Biochemist: The site on this target, the phosphoryl transfer protein HPr from Bacillaceae, mixes exposed hydrophobic side chains with acidic ones. How does an antibody cover the former without stranding the latter away from water? Here are the sequences, numbered sequentially along each chain.

Target: MKLTVQKPIFADAASQFVNTASKYNATILLKKDHWVVDSKSLLGVLALALQPGQEVDITFEGEGSDAFAQELVDAGLFAK

Starting antibody Fv: VH: QVQLVQSGAEVKKPGASVKVSCKASGYIFIFYEHHWVRQAPGQGLEWMGRIGSGEWILKYAPRLQDRVTMTRDTSTSTVYMELSSLRSEDTAVYYCARGDEERPLAIAYWGQGTTVTVSS VL: DVVMTQSPLSLPVTLGQPASISCKSSQSLLDDNGDNKLNWFQQRPGQSPRRLIYEGSNRASGVPDRFSGSGSGTDFTLKISRVEAEDVGVYYCMQNFVAPYTFGQGTRLEIK

Predicted structure:
Amino acid sequence: MKLTVQKPIFADAASQFVNTASKYNATILLKKDHWVVDSKSLLGVLALALQPGQEVDITFEGEGSDAFAQELVDAGLFAK
Amino acid sequence: QVQLVQSGAEVKKPGASVKVSCKASGYIFIFYEHHWVRQAPGQGLEWMGRIGSGEWILKYAPRLQDRVTMTRDTSTSTVYMELSSLRSEDTAVYYCARGDEERPLAIAYWGQGTTVTVSS
Amino acid sequence: DVVMTQSPLSLPVTLGQPASISCKSSQSLLDDNGDNKLNWFQQRPGQSPRRLIYEGSNRASGVPDRFSGSGSGTDFTLKISRVEAEDVGVYYCMQNFVAPYTFGQGTRLEIK
Repeated sequence: MKLTVQKPIFADAASQFVNTASKYNATILLKKDHWVVDSKSLLGVLALALQPGQEVDITFEGEGSDAFAQELVDAGLFAK
Repeated sequence: QVQLVQSGAEVKKPGASVKVSCKASGYIFIFYEHHWVRQAPGQGLEWMGRIGSGEWILKYAPRLQDRVTMTRDTSTSTVYMELSSLRSEDTAVYYCARGDEERPLAIAYWGQGTTVTVSS
Repeated sequence: DVVMTQSPLSLPVTLGQPASISCKSSQSLLDDNGDNKLNWFQQRPGQSPRRLIYEGSNRASGVPDRFSGSGSGTDFTLKISRVEAEDVGVYYCMQNFVAPYTFGQGTRLEIK
């Protein structure tokens, strides 16, 4: 699924993203351009240096991707 | 071009371990997860697990999780699969495979296979 | 585990005729984004598997147009519109919806 970054993903925002992903018993991959990282890895997420307006693609194994995306939207981190 | 070149055939006795290597080239190694799939003689395919960047990407098939270990060496672009406590039913061709560029967790490219024979 | 059931297991076909292979899963492979996590692989005699179809209906790069995939949810079909001699081999469906990833038993395609 594709989401647009709404705020710089570092510090508290990066921790919030990782904590949200960690609620799920699923493998969740975060892709920006050619870079694929584990959404549950703080170092991985920080390495992407996500900025507002950038597009990401999220791969979610199994069920729950809609709920995960909605949590990110509700937190103001991403938009659909 | 994507290449996955595996180590040579192995003959093992029951109870031993085997470690198969898979050397990657033609792409940026750390961007992709890798899978191991085996095929017993005349049988179908069995997914054994995957490994990638990050501990949450590492996953073993539950049937094998007590005996299989997957590791990788990013400095040599090589993935490894080690299977311990070998039994005759572990006789198979072992394939490494790479994920897809656009669809992570989807198998897209396969190595040439490594035959492991377990016999008394 | 998701069980993948292929039929037929053996498929003799006259050269130039169509072939059809069924794959059924024990649960839906359709994710929340509308993508079917179903793949088809071809294994020619003595070779490694090769990807034909991903996400139920998309042909992989370099796969001839005579191969097509259809279906959604639990029922999927691989079709070869006109079988050629090079199509001999075993065909596998695989789900990557949830680990452990699982394959169908395989369908052996032969020229009669």

Structural biologist: Every structure and binding effect we discuss is computed, not measured.

Biochemist: What does heavy P104R do?

Structural biologist: This CDR-H3 proline grazes target L29, V36 and T59. Arginine is predicted to impair binding. The mutant cannot be placed reliably, so I can only infer that a long, charged side chain suits this largely nonpolar patch poorly.

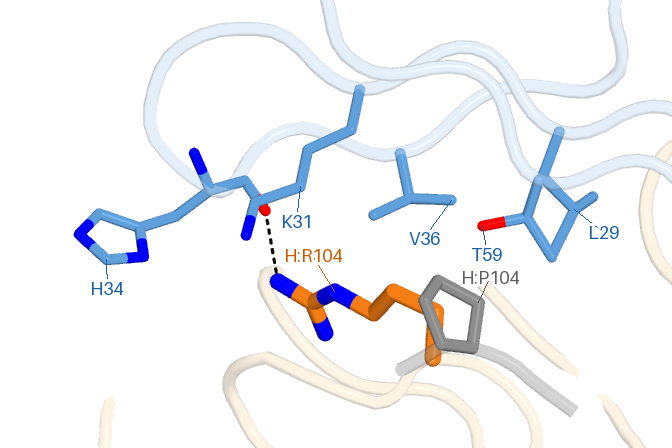
Heavy P104R near target L29, V36 and T59, with the old side chain gray, the new one orange and target residues blue. These views use one predicted model apiece and draw its polar contacts as dashes; the discussion ignores those that don't recur across predictions.

Biochemist: And heavy F31L, in CDR-H1?

Structural biologist: The phenylalanine rests against target H34 and W35. Predicted affinity is about unchanged, so the start remains the incumbent. Leucine may be an adequate hydrophobic replacement, but its placement is uncertain.

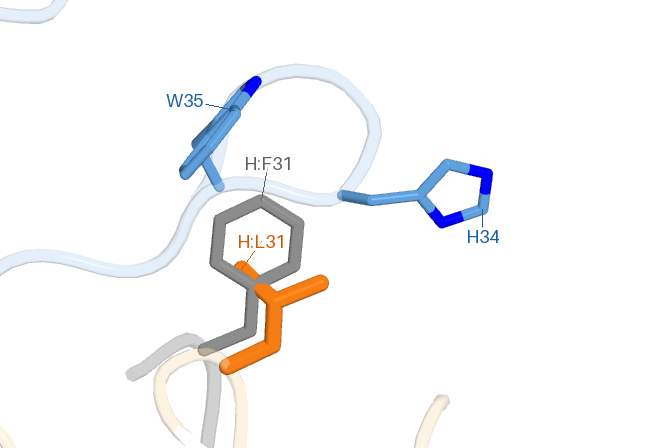
Heavy F31L beside target H34 and W35.

Biochemist: What about heavy G54Q?

Structural biologist: This CDR-H2 glycine has no consistent target contact. Predicted affinity rises, and the mutant becomes the incumbent. Glutamine only brushes target W35 and V36, but heavy S53 gains a hydrogen bond to the target V36 backbone, and heavy L105 reaches target T59. Meanwhile heavy W56 loses target D38 and K40. The benefit probably comes from a resettled interface.

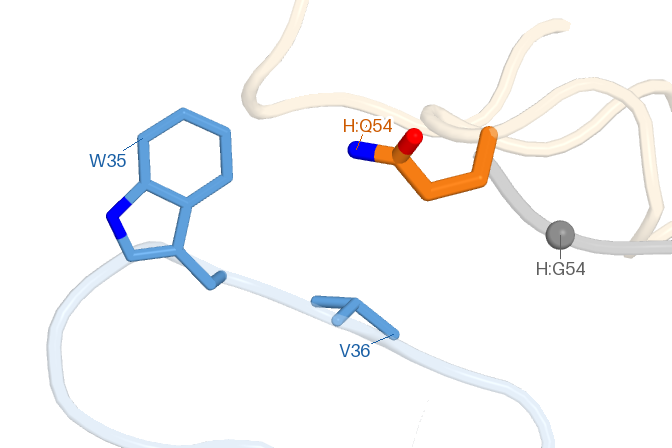
Heavy G54Q near target W35 and V36, with the old binder laid onto the new pose.

Biochemist: How does heavy E33F fare?

Structural biologist: The CDR-H1 glutamate makes marginal contact with target V36. The modelled interface improves, and this substitution is carried forward too. Phenylalanine lies against target L29 and V36, which presumably welcome a nonpolar ring over a carboxylate that is costly to desolvate.

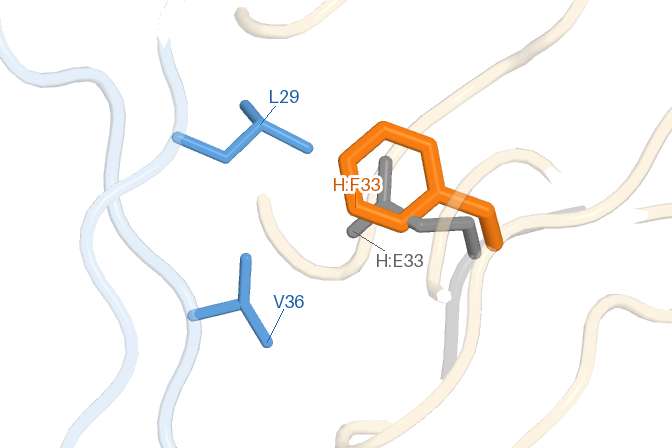
Heavy E33F with target L29 and V36.

Biochemist: What happens with heavy F31T + R50S?

Structural biologist: Heavy F31 covers target H34 and W35, while heavy R50, in CDR-H2, hydrogen-bonds to target T27 and forms a salt bridge with target E61. Predicted affinity falls sharply. No dependable structure emerges. Losing both aromatic packing and charge pairing is a plausible cause, but their shares cannot be separated.

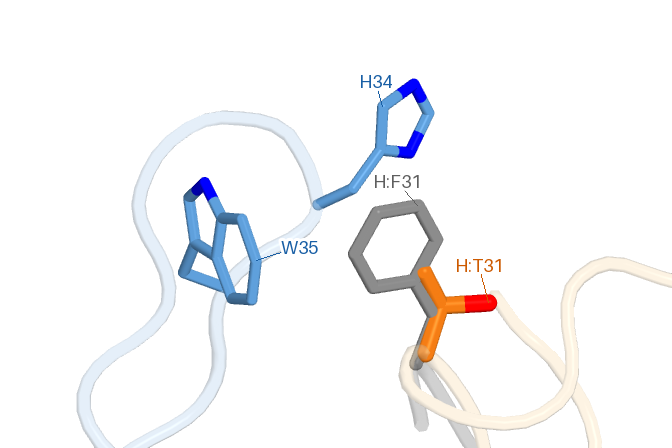
Heavy F31T, one substitution of the pair, beside target H34 and W35.

Biochemist: And heavy I57L?

Structural biologist: In the incumbent, this CDR-H2 isoleucine sits against target V37 and D38. The mutant comes out behind in the prediction. Leucine keeps both contacts and adds target L29, while heavy F33 loses target V36. The altered branching may disturb its neighbours in this version of the loop.

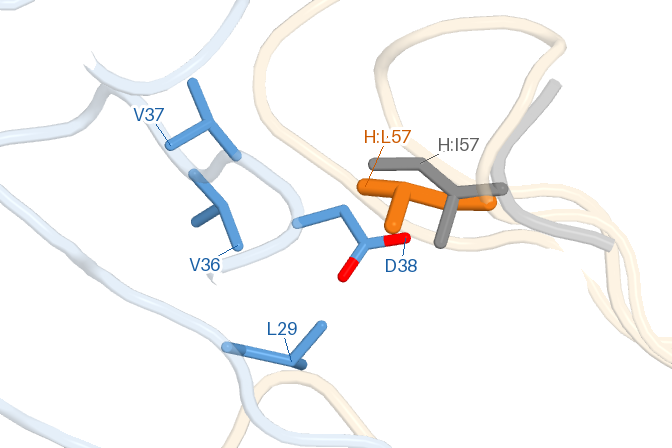
Heavy I57L among target L29, V36, V37 and D38.

Biochemist: What of heavy E101L, in CDR-H3?

Structural biologist: The glutamate hydrogen-bonds to target H34 and, through its backbone, to target K31. Predicted affinity decreases. Leucine retains the backbone bond and lies against the histidine, suggesting that nonpolar contact does not repay the lost hydrogen bond.

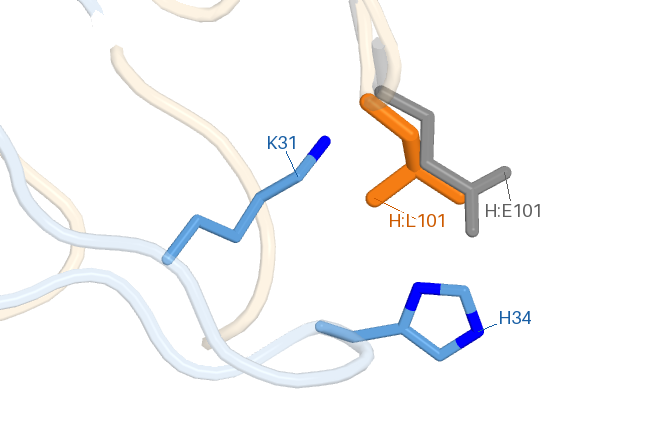
Heavy E101L with target K31 and H34.

Biochemist: How about heavy R50M + light Y101H?

Structural biologist: Both original residues engage target E61, the arginine by a salt bridge and the CDR-L3 tyrosine by packing and a hydrogen bond. The arginine also bonds to target T27. The pair is predicted to impair binding severely. The geometry is uncertain, but I suspect the target carboxylate is left short of partners.

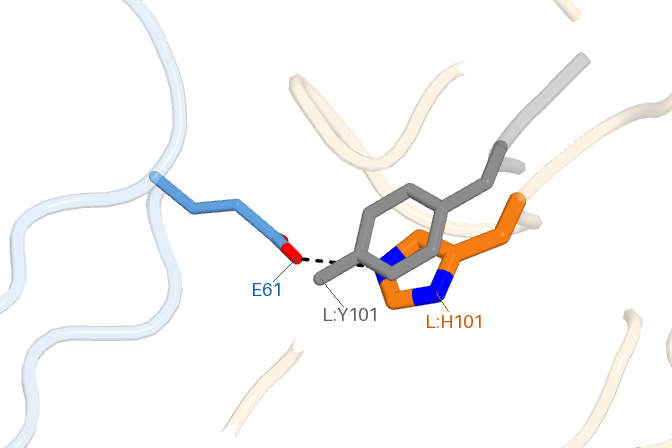
Light Y101H, one substitution of the pair, near target E61.

Biochemist: What does light D32N + N33L do in CDR-L1?

Structural biologist: Light D32 hydrogen-bonds to the backbone of target S65 and D66, despite the latter's like charge, and light N33 skims target M1. The modelled interface deteriorates greatly. Light N32 touches target D66 without those bonds, light L33 meets target M1, and heavy P104 loses target L29. Aspartate often suits the exposed amides at a helix start, so losing those bonds uncompensated may matter, though neither substitution is isolated.

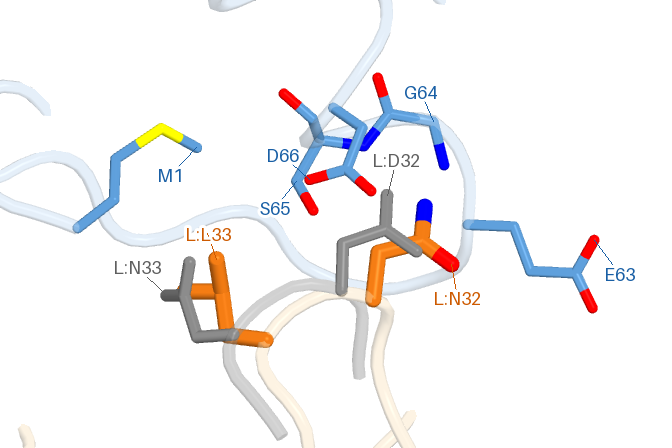
Light D32N + N33L near target M1, S65 and D66.

Biochemist: And heavy W56S + I57L?

Structural biologist: The tryptophan now scarcely reaches target S41, and the isoleucine contacts target V37 and D38. Predicted affinity increases, making this the incumbent. Serine hydrogen-bonds to target D38, and leucine lies against target L29 and D38. Heavy Q54 gains hydrogen bonds to target S41 and the D38 backbone, although heavy F33 again loses target V36. Since heavy I57L alone comes out behind, W56S makes the difference alongside leucine, perhaps by giving the loop room to form polar contacts.

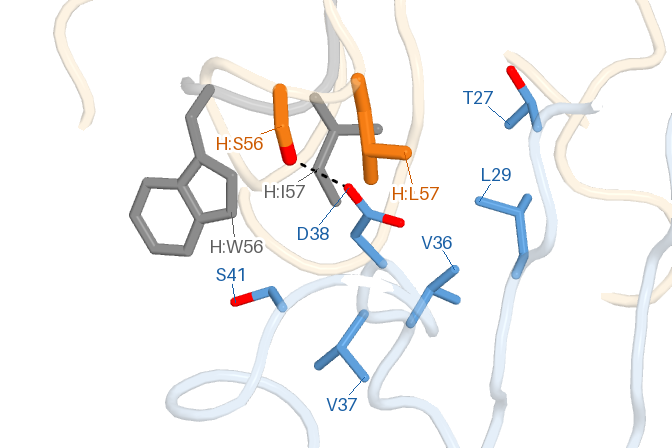
Heavy W56S + I57L with target L29, V37, D38 and S41.

Biochemist: What follows from light D32Y?

Structural biologist: The aspartate still holds the backbone of target S65 and D66. Predicted affinity stays about level, and the incumbent stands. Tyrosine contacts target M1, F60 and G64 and hydrogen-bonds to the target I58 backbone. Elsewhere, packing grows at target V36 and G62, but heavy R50 loses target T27. The gains and losses seem to cancel.

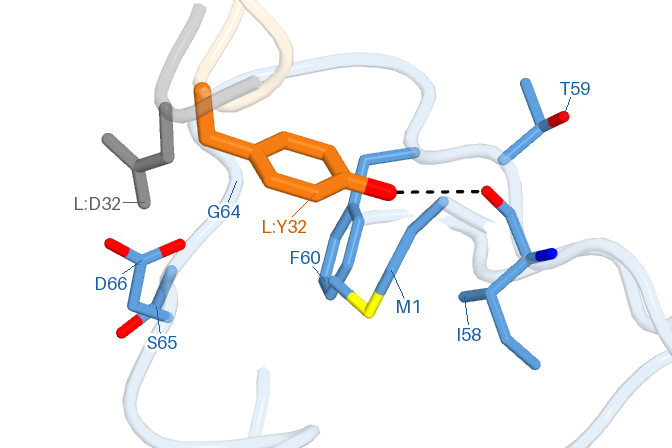
Light D32Y among target M1, I58, F60, G64, S65 and D66.

Biochemist: And light D32Y + A99K?

Structural biologist: The aspartate has those same bonds, and the CDR-L3 alanine lightly touches target E61. The prediction is again roughly a tie, so neither substitution is kept. Tyrosine covers target M1, F60, G64 and S65, and lysine forms a salt bridge with target E61. However, heavy R50 loses target T27, and light F97 loses target E63. An already paired glutamate may gain little from another cation.

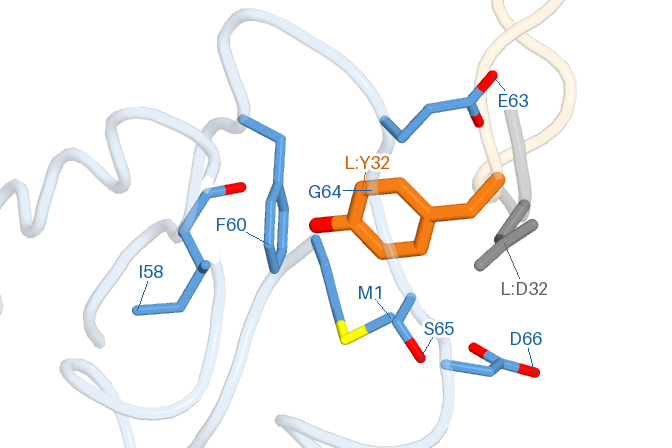
Light D32Y, one substitution of the pair, near target M1, F60, G64 and S65.

Biochemist: How does heavy S56A + light D32E compare?

Structural biologist: The serine bonds to target D38, and the aspartate to the target S65 and D66 backbone. Predicted affinity falls. Those bonds vanish as alanine merely grazes target D38 and glutamate shifts to target F60 and G64. Heavy Q54 also loses target S41, and heavy K59 replaces R50 at target T27. Extra packing on target V36 and V37 apparently fails to compensate, and either substitution could be responsible.

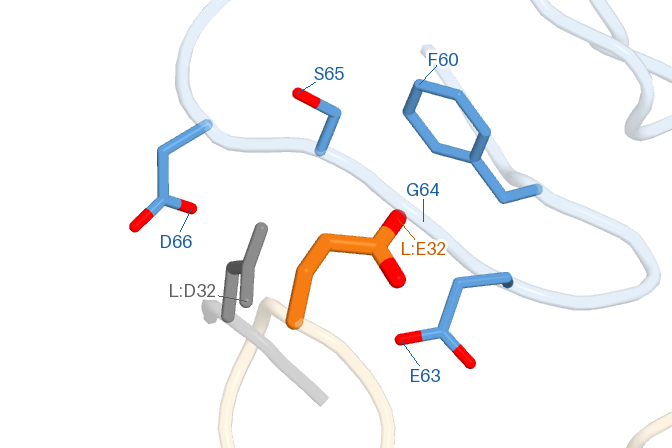
Light D32E, one substitution of the pair, with target F60, G64, S65 and D66.

Biochemist: What about heavy L105I + light F97R?

Structural biologist: The CDR-H3 leucine spans target L29, T59 and E61. The CDR-L3 phenylalanine lies over target G62 and E63, sharing a backbone hydrogen bond with the glycine. This mutant comes out behind in the prediction. Isoleucine retains only target E61, and arginine trades the phenylalanine's contacts for a salt bridge with target E63. That bridge probably cannot offset the combined loss of close fit.

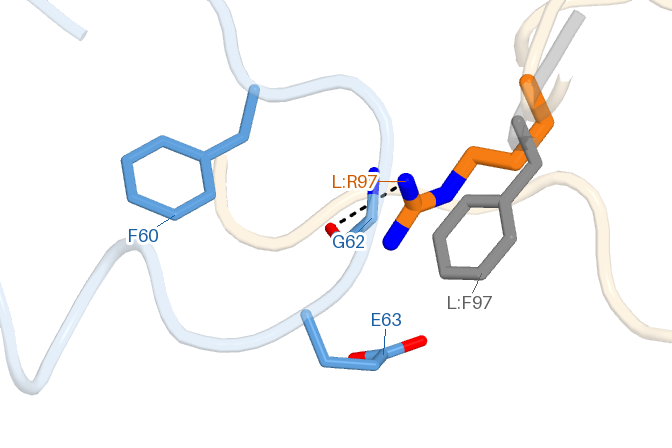
Light F97R, one substitution of the pair, beside target F60, G62 and E63.

Biochemist: And heavy I30V?

Structural biologist: This CDR-H1 isoleucine leans on target W35. Predicted binding is essentially unchanged, and the incumbent stays. Valine keeps the contact, so the extra carbon appears dispensable.

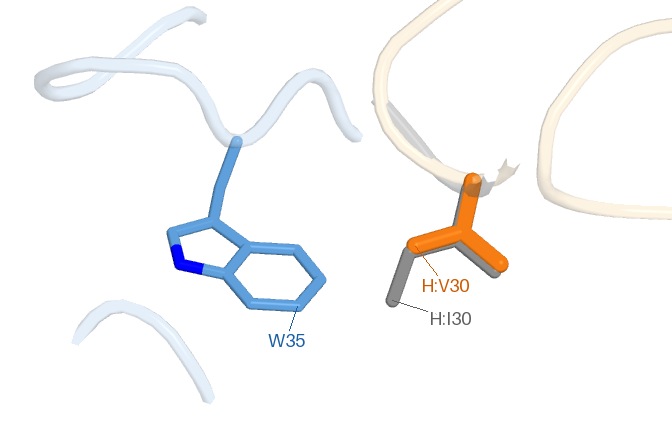
Heavy I30V beside target W35.

Biochemist: Which design is best overall?

Structural biologist: The one carrying heavy E33F + G54Q + W56S + I57L, which comes out far ahead of the start in the prediction and has a confidently modelled interface.

Final design: VH: QVQLVQSGAEVKKPGASVKVSCKASGYIFIFYFHHWVRQAPGQGLEWMGRIGSQESLLKYAPRLQDRVTMTRDTSTSTVYMELSSLRSEDTAVYYCARGDEERPLAIAYWGQGTTVTVSS VL: DVVMTQSPLSLPVTLGQPASISCKSSQSLLDDNGDNKLNWFQQRPGQSPRRLIYEGSNRASGVPDRFSGSGSGTDFTLKISRVEAEDVGVYYCMQNFVAPYTFGQGTRLEIK

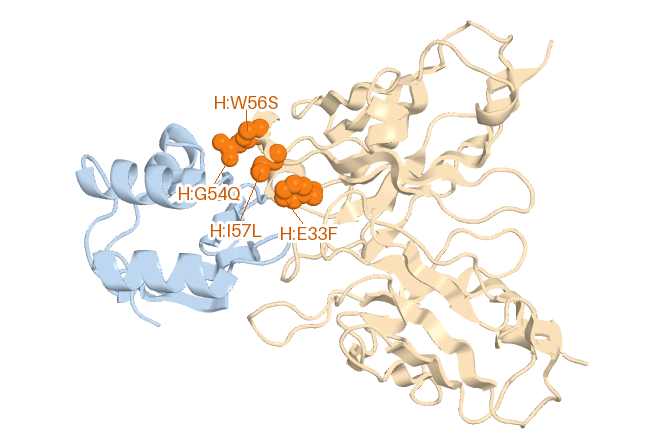
The whole final complex, with the target pale blue, the binder pale orange and side chains that differ from the start as orange spheres.

Biochemist: So what does this target want from a binder?

Structural biologist: The predictions favor nonpolar cover over target L29, supplied by heavy F33, L57, P104 and L105. Heavy I30 and F31 meet target W35, and each tolerates a somewhat smaller hydrophobic residue. Light F97 fits against the target loop at G62 and E63.

Around that packing, they favor specific polar partners: heavy R50 and light Y101 for target E61, heavy E101 for target H34, and heavy S53, Q54 and a small S56 along target V36 to S41. Light position 32 accepts either aspartate's backbone bonds or tyrosine's broader contact.

They disfavor arginine at heavy 104, glutamate at heavy 33, and combinations that strip target E61 of its partners. Adding a salt bridge or removing a like charge does not ensure a predicted gain when existing packing or hydrogen bonds are lost in the exchange.